User: How does a nanobody grip a helical surface where methionines, leucines and isoleucines lie among charged side chains? That is the problem at this site on a bacterial DUF507 domain-containing protein.

Target: MRLKDEQIARLAERLLEGLTAAGLITLKAERGKILDGIRRAVATDIKGEEELEKEAERLLEQTLRSMGSGAGIDRHRMLKMIKDKLAKDRGVVL

Starting nanobody: QVQLQESGGGLVQPGGSLRLSCAASGFTLDLIFESWVRQAPGEGREWVSDIDGDKGSPYYADSVKGRFTIARDNVKNTLYLLMDSLKSDDTAVYYCARLDYDSGRRRLIAYWGQGTQVTVSS

Predicted complex (target, then binder):
Amino acid sequence: MRLKDEQIARLAERLLEGLTAAGLITLKAERGKILDGIRRAVATDIKGEEELEKEAERLLEQTLRSMGSGAGIDRHRMLKMIKDKLAKDRGVVL
Amino acid sequence: QVQLQESGGGLVQPGGSLRLSCAASGFTLDLIFESWVRQAPGEGREWVSDIDGDKGSPYYADSVKGRFTIARDNVKNTLYLLMDSLKSDDTAVYYCARLDYDSGRRRLIAYWGQGTQVTVSS
């Protein structure tokens, strides 16, 4: 799923409101600067997940060609295991 | 370059037990998963069980759930299948398969063993 900049901005505002309301953070700087930081972090995470998903699907296709249909392993579980490996290899939290 | 060698098969009576081993020799890479697949005479291959390389999470086919246990010894680089309460329907050649990730070449490498025969007969 690809989010547009407008959607990312709204998500960042809801996250800031939620964290503040839950008492998990206290604003020590201008709200706008903190909000921009949240927006960038969210956009970076979304882009990283999208790229990892594409690579996992490419690797899955390679796996299906090399192991053949005789492996019988659930495609969705195989994709999950590949994604988890890529995330660990790259230091990404899914 | 990696060789998978299964062992531990044999002839056993119904209700009996066996432990299969799959030893990986050679320089292995980053493990995605290992699995057991079996093939009965005249039939296609049937997935039996697999185990995740990172979390060690096991999964089983319904036909073997509760009777078989998959386990991995990371130090010996060896996969096991503990088979209990064996039935005649479990008669098959059992193969191990391994999928590694080569991060340097950004590709997966699959290996298959040669198989070990399990025969359950009275």
């Amino acid at each position: 799923m690809r989010l547009k900049d407008e959607q990312i901005a709204r998500l960042a505002e809801r996250l800031l409101e939620g964290l503040t309301a839950a008492g998990l953070i206290t604003l020590k700087a201008e709200r706008g600067k903190i909000l921009d930081g949240i927006r960038r972090a969210v956009a970076t995470d979304i882009k990283g997940e999208e790229e990892l998903e594409k690579e996992a699907e490419r690797l899955l296709e390679q796996t299906l060609r090399s192991m053949g249909s005789g492996a019988g392993i659930d495609r969705h579980r195989m994709l999950k295991m590949i994604k988890d490996k890529l995330a660990k290899d790259r230091g990404v939290v899914l | 370059q990696v060789q998978l060698q299964e062992s531990g098969g044999g002839l056993v009576q119904p209700g009996g037990s066996l432990r299969l081993s799959c030893a990986a020799s050679g320089f292995t890479l980053d493990l995605i998963f290992e699995s057991w697949v079996r093939q009965a005479p005249g039939e296609g291959r049937e997935w039996v069980s697999d185990i995740d390389g990172d979390k060690g999470s096991p999964y089983y086919a319904d036909s073997v759930k509760g009777r078989f246990t998959i386990a991995r010894d990371n130090v010996k680089n060896t996969l096991y299948l503990l088979m209990d309460s064996l039935k005649s329907d479990d008669t098959a050649v059992y193969y191990c398969a391994r999928l590694d990730y080569d991060s340097g070449r950004r590709r997966l490498i699959a290996y298959w063993g040669q198989g070990t025969q399990v025969t359950v007969s009275s």

Model: It has to cover nonpolar surface while leaving charged groups either a partner or access to water. All structures and binding effects here are computed, not measured, and may be mistaken. Each candidate is compared with the working design, the best so far. Mutations are always in the binder, and numbering runs sequentially along each chain, without an antibody scheme.

User: D52N+K55T would impair recognition of the target. True?

Model: Not true; predicted recognition improves, and this becomes the working design. In CDR2, N52 rests against target M81 as the aspartate did. K55 sat near target K80, whereas threonine makes no lasting contact. Relief of that repulsion may help, though neither mutation is tested alone.

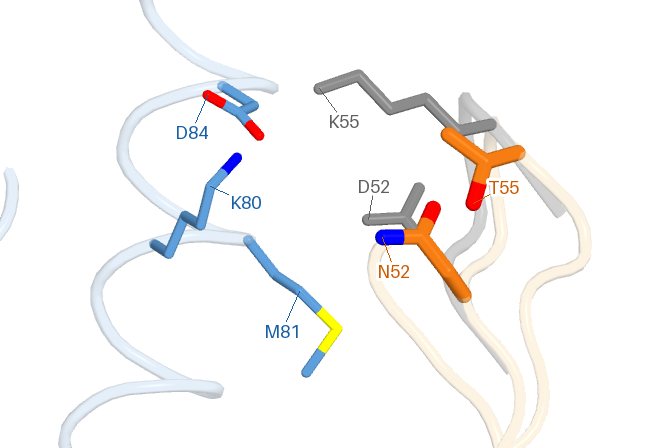
D52N+K55T beside target K80, M81 and D84, with old side chains gray, new ones orange and target residues blue. Each close-up shows one of several predicted models, with close polar atoms joined by dashes; the discussion ignores those that don't recur across predictions.

User: Is D54V worth pursuing for binding?

Model: Yes, it is predicted to bind better and is carried forward. This CDR2 position trades salt bridges with target K85 and K88 for packing against both lysines and D84. Binder N52 gains a hydrogen bond to D84, while binder L31 loses its backbone bond to K85. Exposed salt bridges often contribute little, so the new contacts may outweigh them.

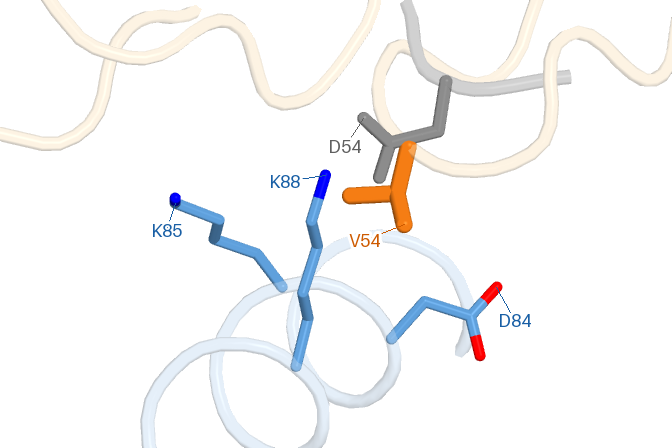
D54V with target D84, K85 and K88.

User: Should Y59N+Y101R be considered a gain-of-binding candidate?

Model: No, it loses binding in the prediction. N59 in CDR2 still meets target R77. In CDR3, R101 keeps target L86 and forms a salt bridge with D89, but gives up the tyrosine's contacts with L59 and K85. Framework W112 also leaves target M67. The new charge pair apparently cannot make up the difference.

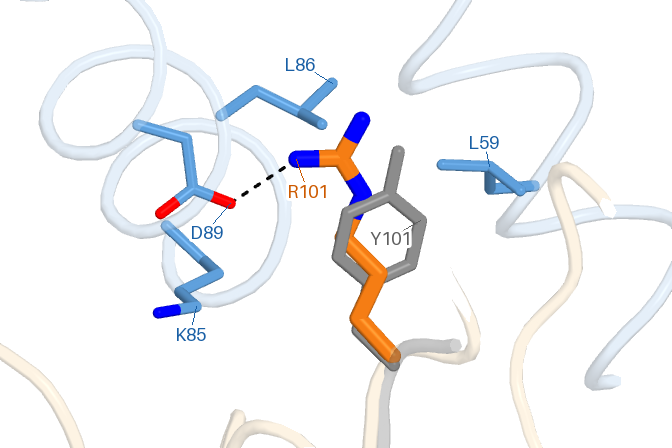
Y101R with target L59, K85, L86 and D89.

User: Should D50P be avoided?

Model: Not necessarily; it is predicted to be neutral, so D50 stays. Proline replaces this CDR2 residue's salt bridge to target R77 with nonpolar contact to I73. Elsewhere the binder adds contacts with target A71 and M67 and sheds others with K85 and I82, plausibly an even trade.

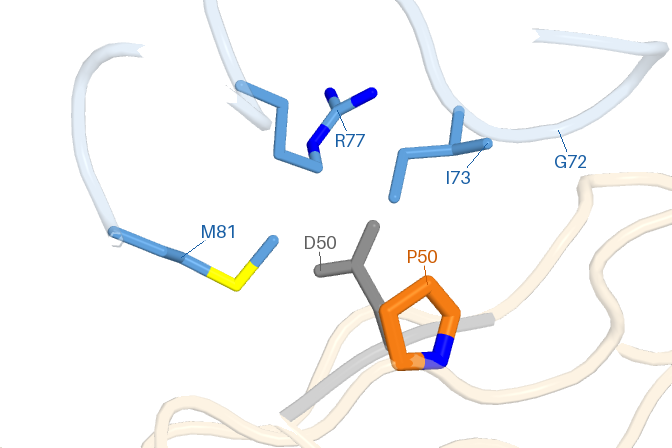
D50P with target G72, I73, R77 and M81.

User: I32Y+Y101Q would impair recognition. True?

Model: True, modelled recognition suffers. In CDR1, Y32 keeps target I82 and K85 but loses M81. Q101 holds none of the tyrosine's contacts with target L59, K85 and L86, and binder W112 leaves M67. Reduced nonpolar coverage is a likely cause, and either mutation could be responsible.

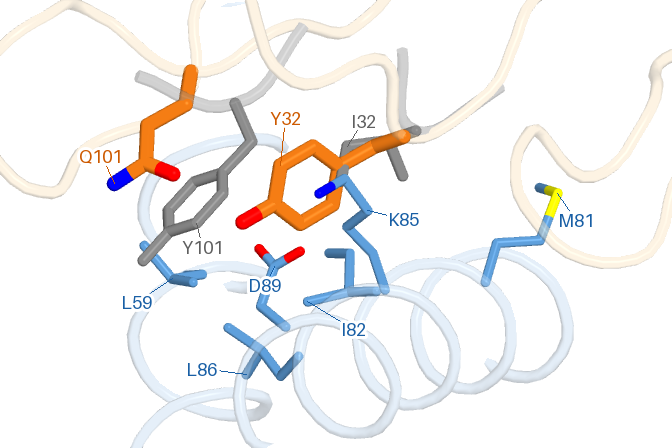
I32Y+Y101Q with target L59, M81, I82, K85 and L86.

User: Is R107L+L108F worth pursuing?

Model: No, it is expected to bind worse. In CDR3, L107 lies against target Q62, which the arginine only grazed. F108 retains the leucine's contacts with target L59 and I82 and its backbone hydrogen bond to Q62. Binder L99 gains target M67 and M78, while binder Y101 loses L86. These contacts do not clearly explain the decline.

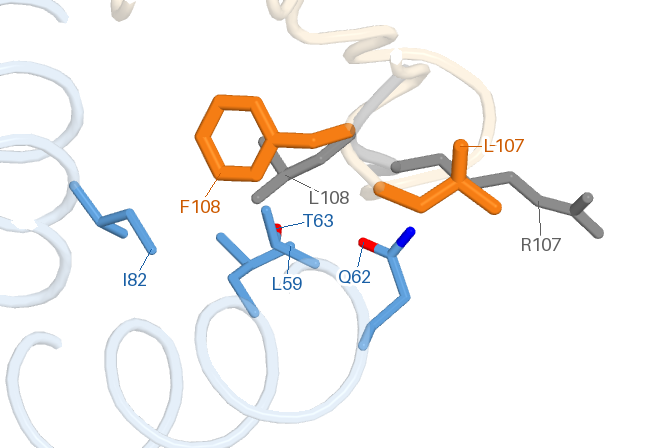
R107L+L108F with target L59, Q62, T63 and I82.

User: Does Y59F+Y101F count as a gain of binding?

Model: No, predicted binding is about level, and the working design stands. F59 still meets target R77, and F101 still covers L59, K85 and L86. The rings keep their partners without the hydroxyls, suggesting that those groups add little here.

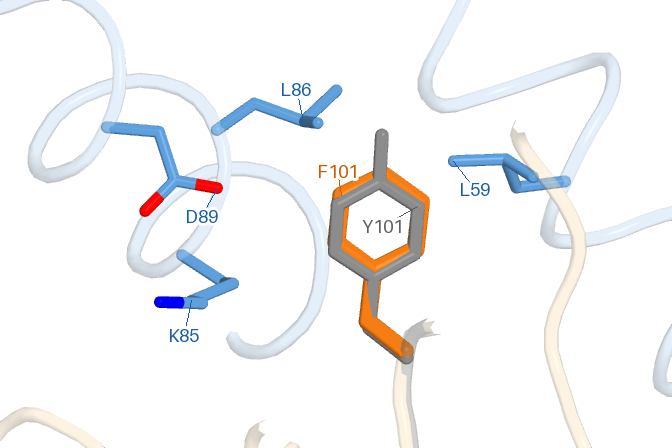
Y101F with target L59, K85, L86 and D89.

User: Should Y101N+L108T be avoided?

Model: No, it boosts predicted binding, and both mutations join the working design. N101 only skims the surface the tyrosine covered. T108 loses target I82 but keeps L59 and the backbone bond to Q62, adding hydrogen bonds to Q62 and T63. Binder R106 also settles against target R58. Threonine's hydroxyl seems suited to this polar stretch of helix, although its effect is not isolated.

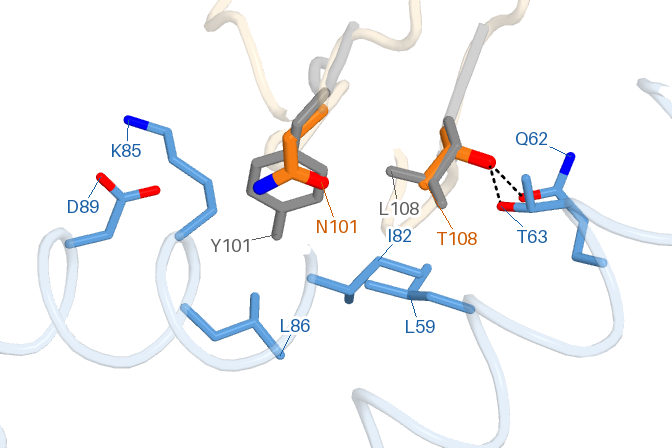
Y101N+L108T with target L59, Q62, T63, I82, K85 and L86.

User: D30T+S35F would impair recognition. True?

Model: True, according to the prediction. In CDR1, T30 gives up the aspartate's packing and salt bridge with target K85, though it also removes a negative charge near D89. F35 reaches target M67, but binder F33 and A110 lose that methionine. Either the missing bridge or displacement by the new ring could be the cost.

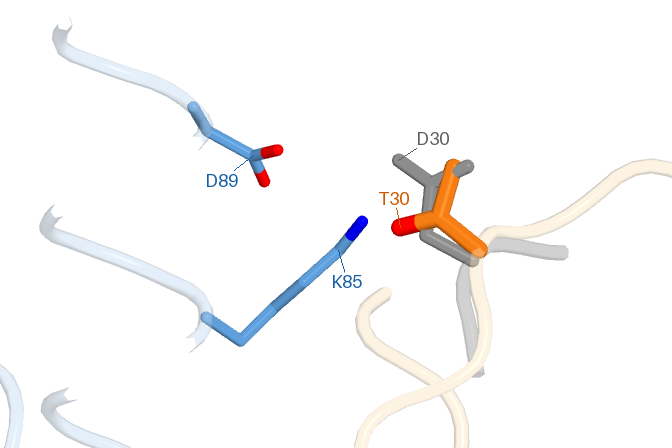
D30T with target K85 and D89.

User: Is F33V+R106Q worth pursuing?

Model: No, computed binding is worse. F33 in CDR1 spans target M67, I73, M78 and M81, while the smaller valine reaches only the last two. In CDR3, Q106 keeps the backbone bond to target R58 but loses the packing there and the salt bridge to E55. Both losses plausibly matter.

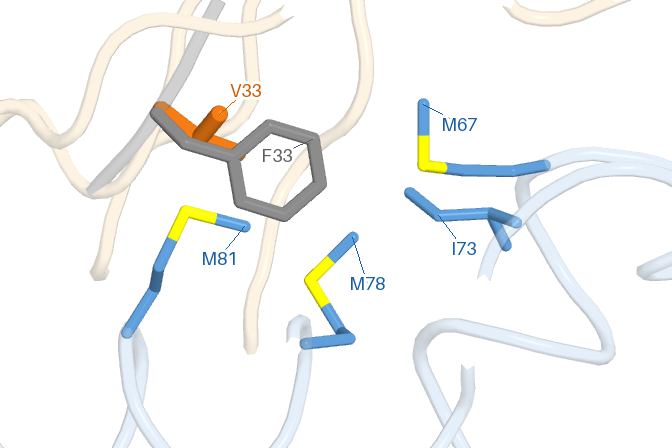
F33V with target M67, I73, M78 and M81.

User: Should D50W+R106L be considered a gain-of-binding candidate?

Model: No, it is predicted to lose binding. W50 covers target I73 and M81, and framework R45 and W47 gain backbone bonds to target A71. However, the salt bridges to target R77 and E55 both disappear, and binder F33 loses I73. Added nonpolar bulk seems a poor substitute for those charge pairs.

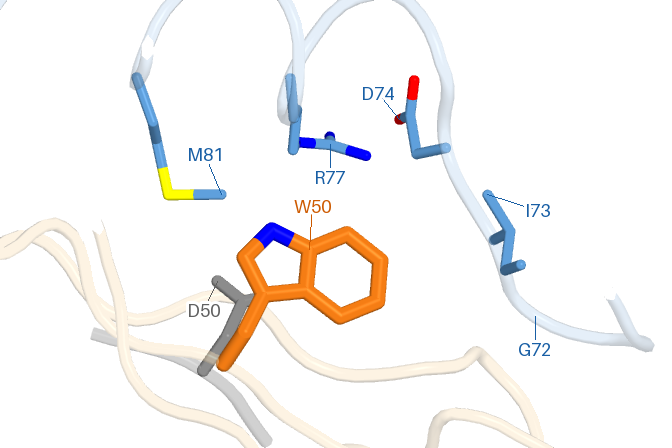
D50W with target G72, I73, D74, R77 and M81.

User: Should V54Q+T55Y be avoided?

Model: Not necessarily; it is modelled as neutral and is not adopted. Q54 keeps target D84 and K85 but lets go of K88. Y55 lies against D84 and K88, where threonine hardly reached D84, so the pair may simply redistribute CDR2's contacts.

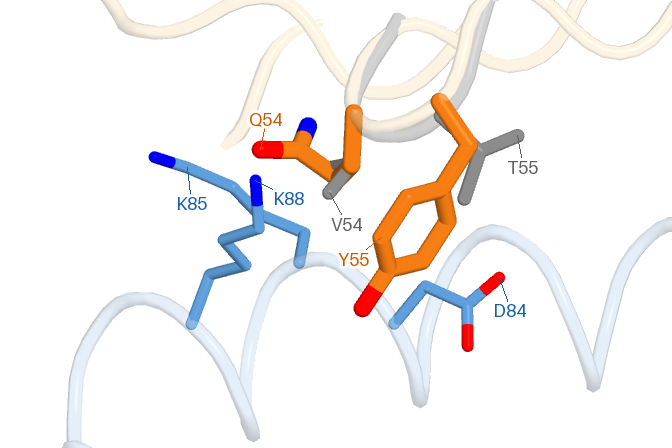
V54Q+T55Y with target D84, K85 and K88.

User: V54I+R107T would impair recognition. True?

Model: True, and the predicted loss is large. I54 touches target D84, K85 and K88 just as valine does, and T107 adds a hydrogen bond to target Q62. Binder N101 gains contact with K85, while binder R106 stops packing against R58. Such modest changes do not explain so steep a drop.

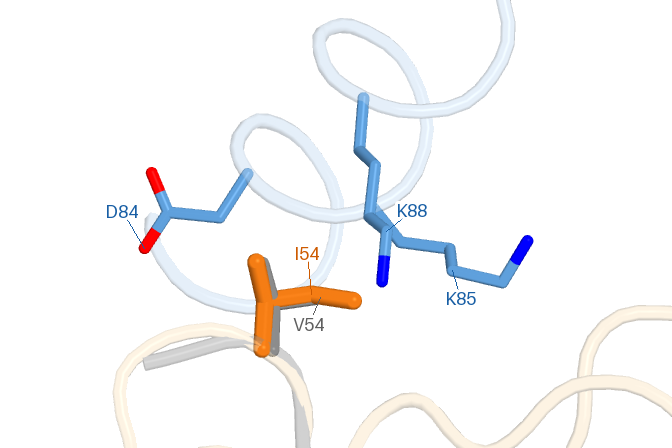
V54I with target D84, K85 and K88.

User: Is N101Y+R107T worth pursuing?

Model: Not for binding, which is predicted to stay about the same. The restored tyrosine covers target L59, K85, L86 and D89. T107 bonds to target Q62, but binder T108 loses a hydrogen bond there, and R106 loses its packing against target R58. Tolerance of R107T here casts suspicion on V54I in the previous candidate, unless the tyrosine masks a cost.

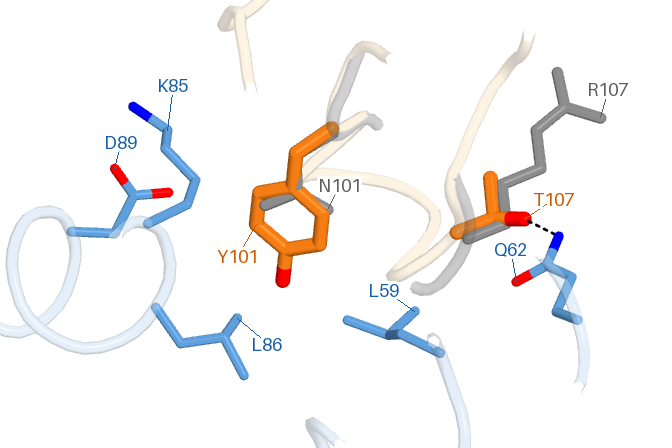
N101Y+R107T with target L59, Q62, K85, L86 and D89.

User: Does D30Q+A97I count as a gain of binding?

Model: No, the computed effect is neutral, and neither is kept. Q30 still lies against target K85, without the salt bridge or the repulsion from D89. I97 in CDR3 picks up target M67 as binder F33 loses it. The bridge from position 30 therefore looks dispensable, at least in this pairing.

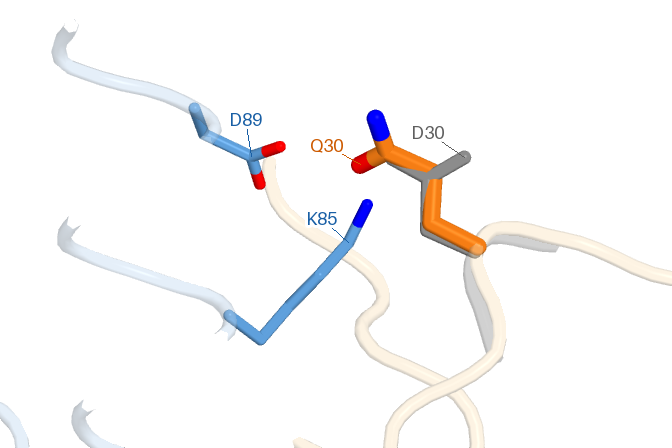
D30Q with target K85 and D89.

User: Should F33Y+R106K be avoided?

Model: Yes, predicted binding drops. Y33 keeps target I73, M78 and M81 but loses M67. K106 retains the backbone bond to target R58, yet neither packs against it nor pairs with E55. A hydroxyl may suit the nonpolar patch poorly, or lysine may lack the reach and shape of arginine.

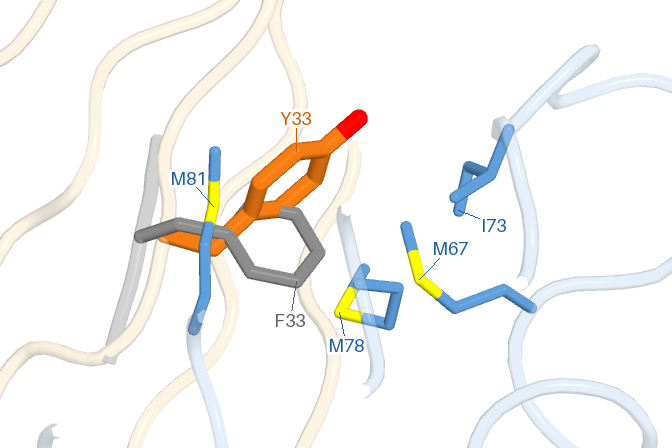
F33Y with target M67, I73, M78 and M81.

User: V54E+N101Y would impair recognition. True?

Model: Not true; predicted recognition holds steady, and the working design stays. E54 forms salt bridges with target K85 and K88 while packing against D84 and K88. Y101 again covers its patch, and binder R106 again loses its packing against target R58. Glutamate's extra length may let it combine charge pairing with packing that the original aspartate lacked.

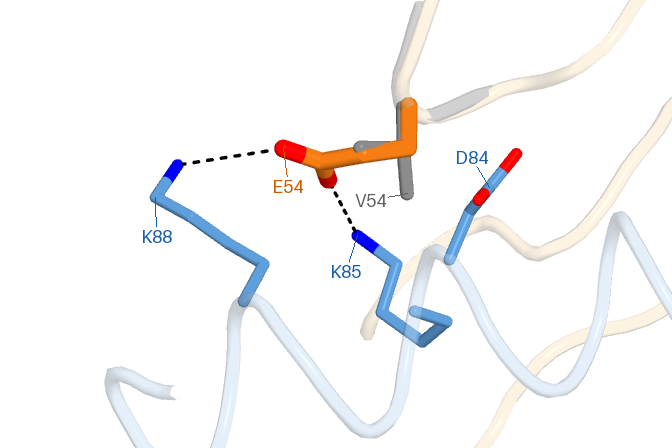
V54E with target D84, K85 and K88.

User: Is A110L worth pursuing?

Model: Not for binding; the prediction is essentially unchanged. At this CDR3 position, leucine meets target M67 as alanine does. Binder W47 gains M67 but loses R77, while binder F33 and W112 both lose M67. The extra bulk seems only to reshuffle contacts around that methionine.

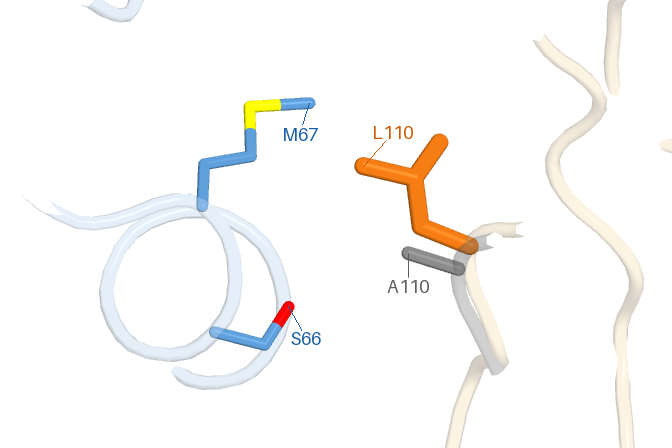
A110L with target S66 and M67.

User: Which design comes out best overall?

Model: The one carrying D52N+D54V+K55T+Y101N+L108T. It is predicted to bind far better than the starting nanobody, and its interface is modelled with confidence.

Final sequence: QVQLQESGGGLVQPGGSLRLSCAASGFTLDLIFESWVRQAPGEGREWVSDINGVTGSPYYADSVKGRFTIARDNVKNTLYLLMDSLKSDDTAVYYCARLDNDSGRRRTIAYWGQGTQVTVSS

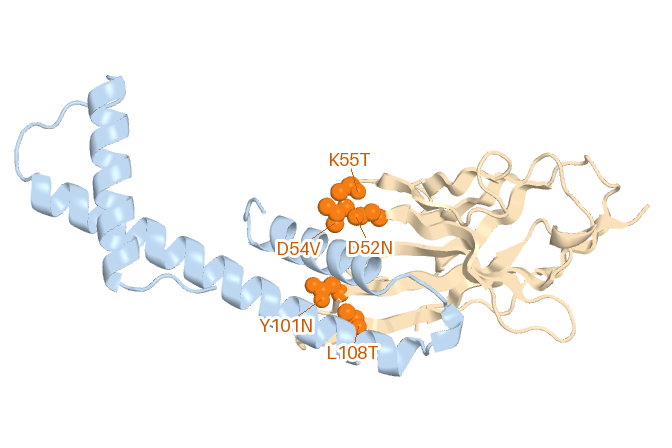
The final complex, with the target pale blue, the binder pale orange and side chains that differ from the start as orange spheres.

User: What does this target want from a binder?

Model: The predictions favor a nonpolar center with well-placed polar partners around it. Binder I32 and F33 cover the patch formed by target M67, I73, M78, M81 and I82, supported by W47, A110 and W112. Around it, binder R106 pairs with target E55, and the small, polar T108 hydrogen-bonds to target Q62 and T63. Binder D30 and D50 pair with target K85 and R77, though each can be replaced without a predicted loss in some candidates.

In CDR2, the favored combination is N52 bonding to target D84, an uncharged residue at 55, and a side chain at 54 that packs against the helix, as valine does. Binder position 101 needs no ring when T108 is present.

The predictions argue against replacing R106 together with F33 or D50, against I32Y+Y101Q, Y59N+Y101R, D30T+S35F and R107L+L108F, and most strongly against V54I+R107T. Since these mutations come in pairs, individual blame remains uncertain. More bulk around target M67 brings no predicted gain, apparently because it displaces contacts the binder already makes.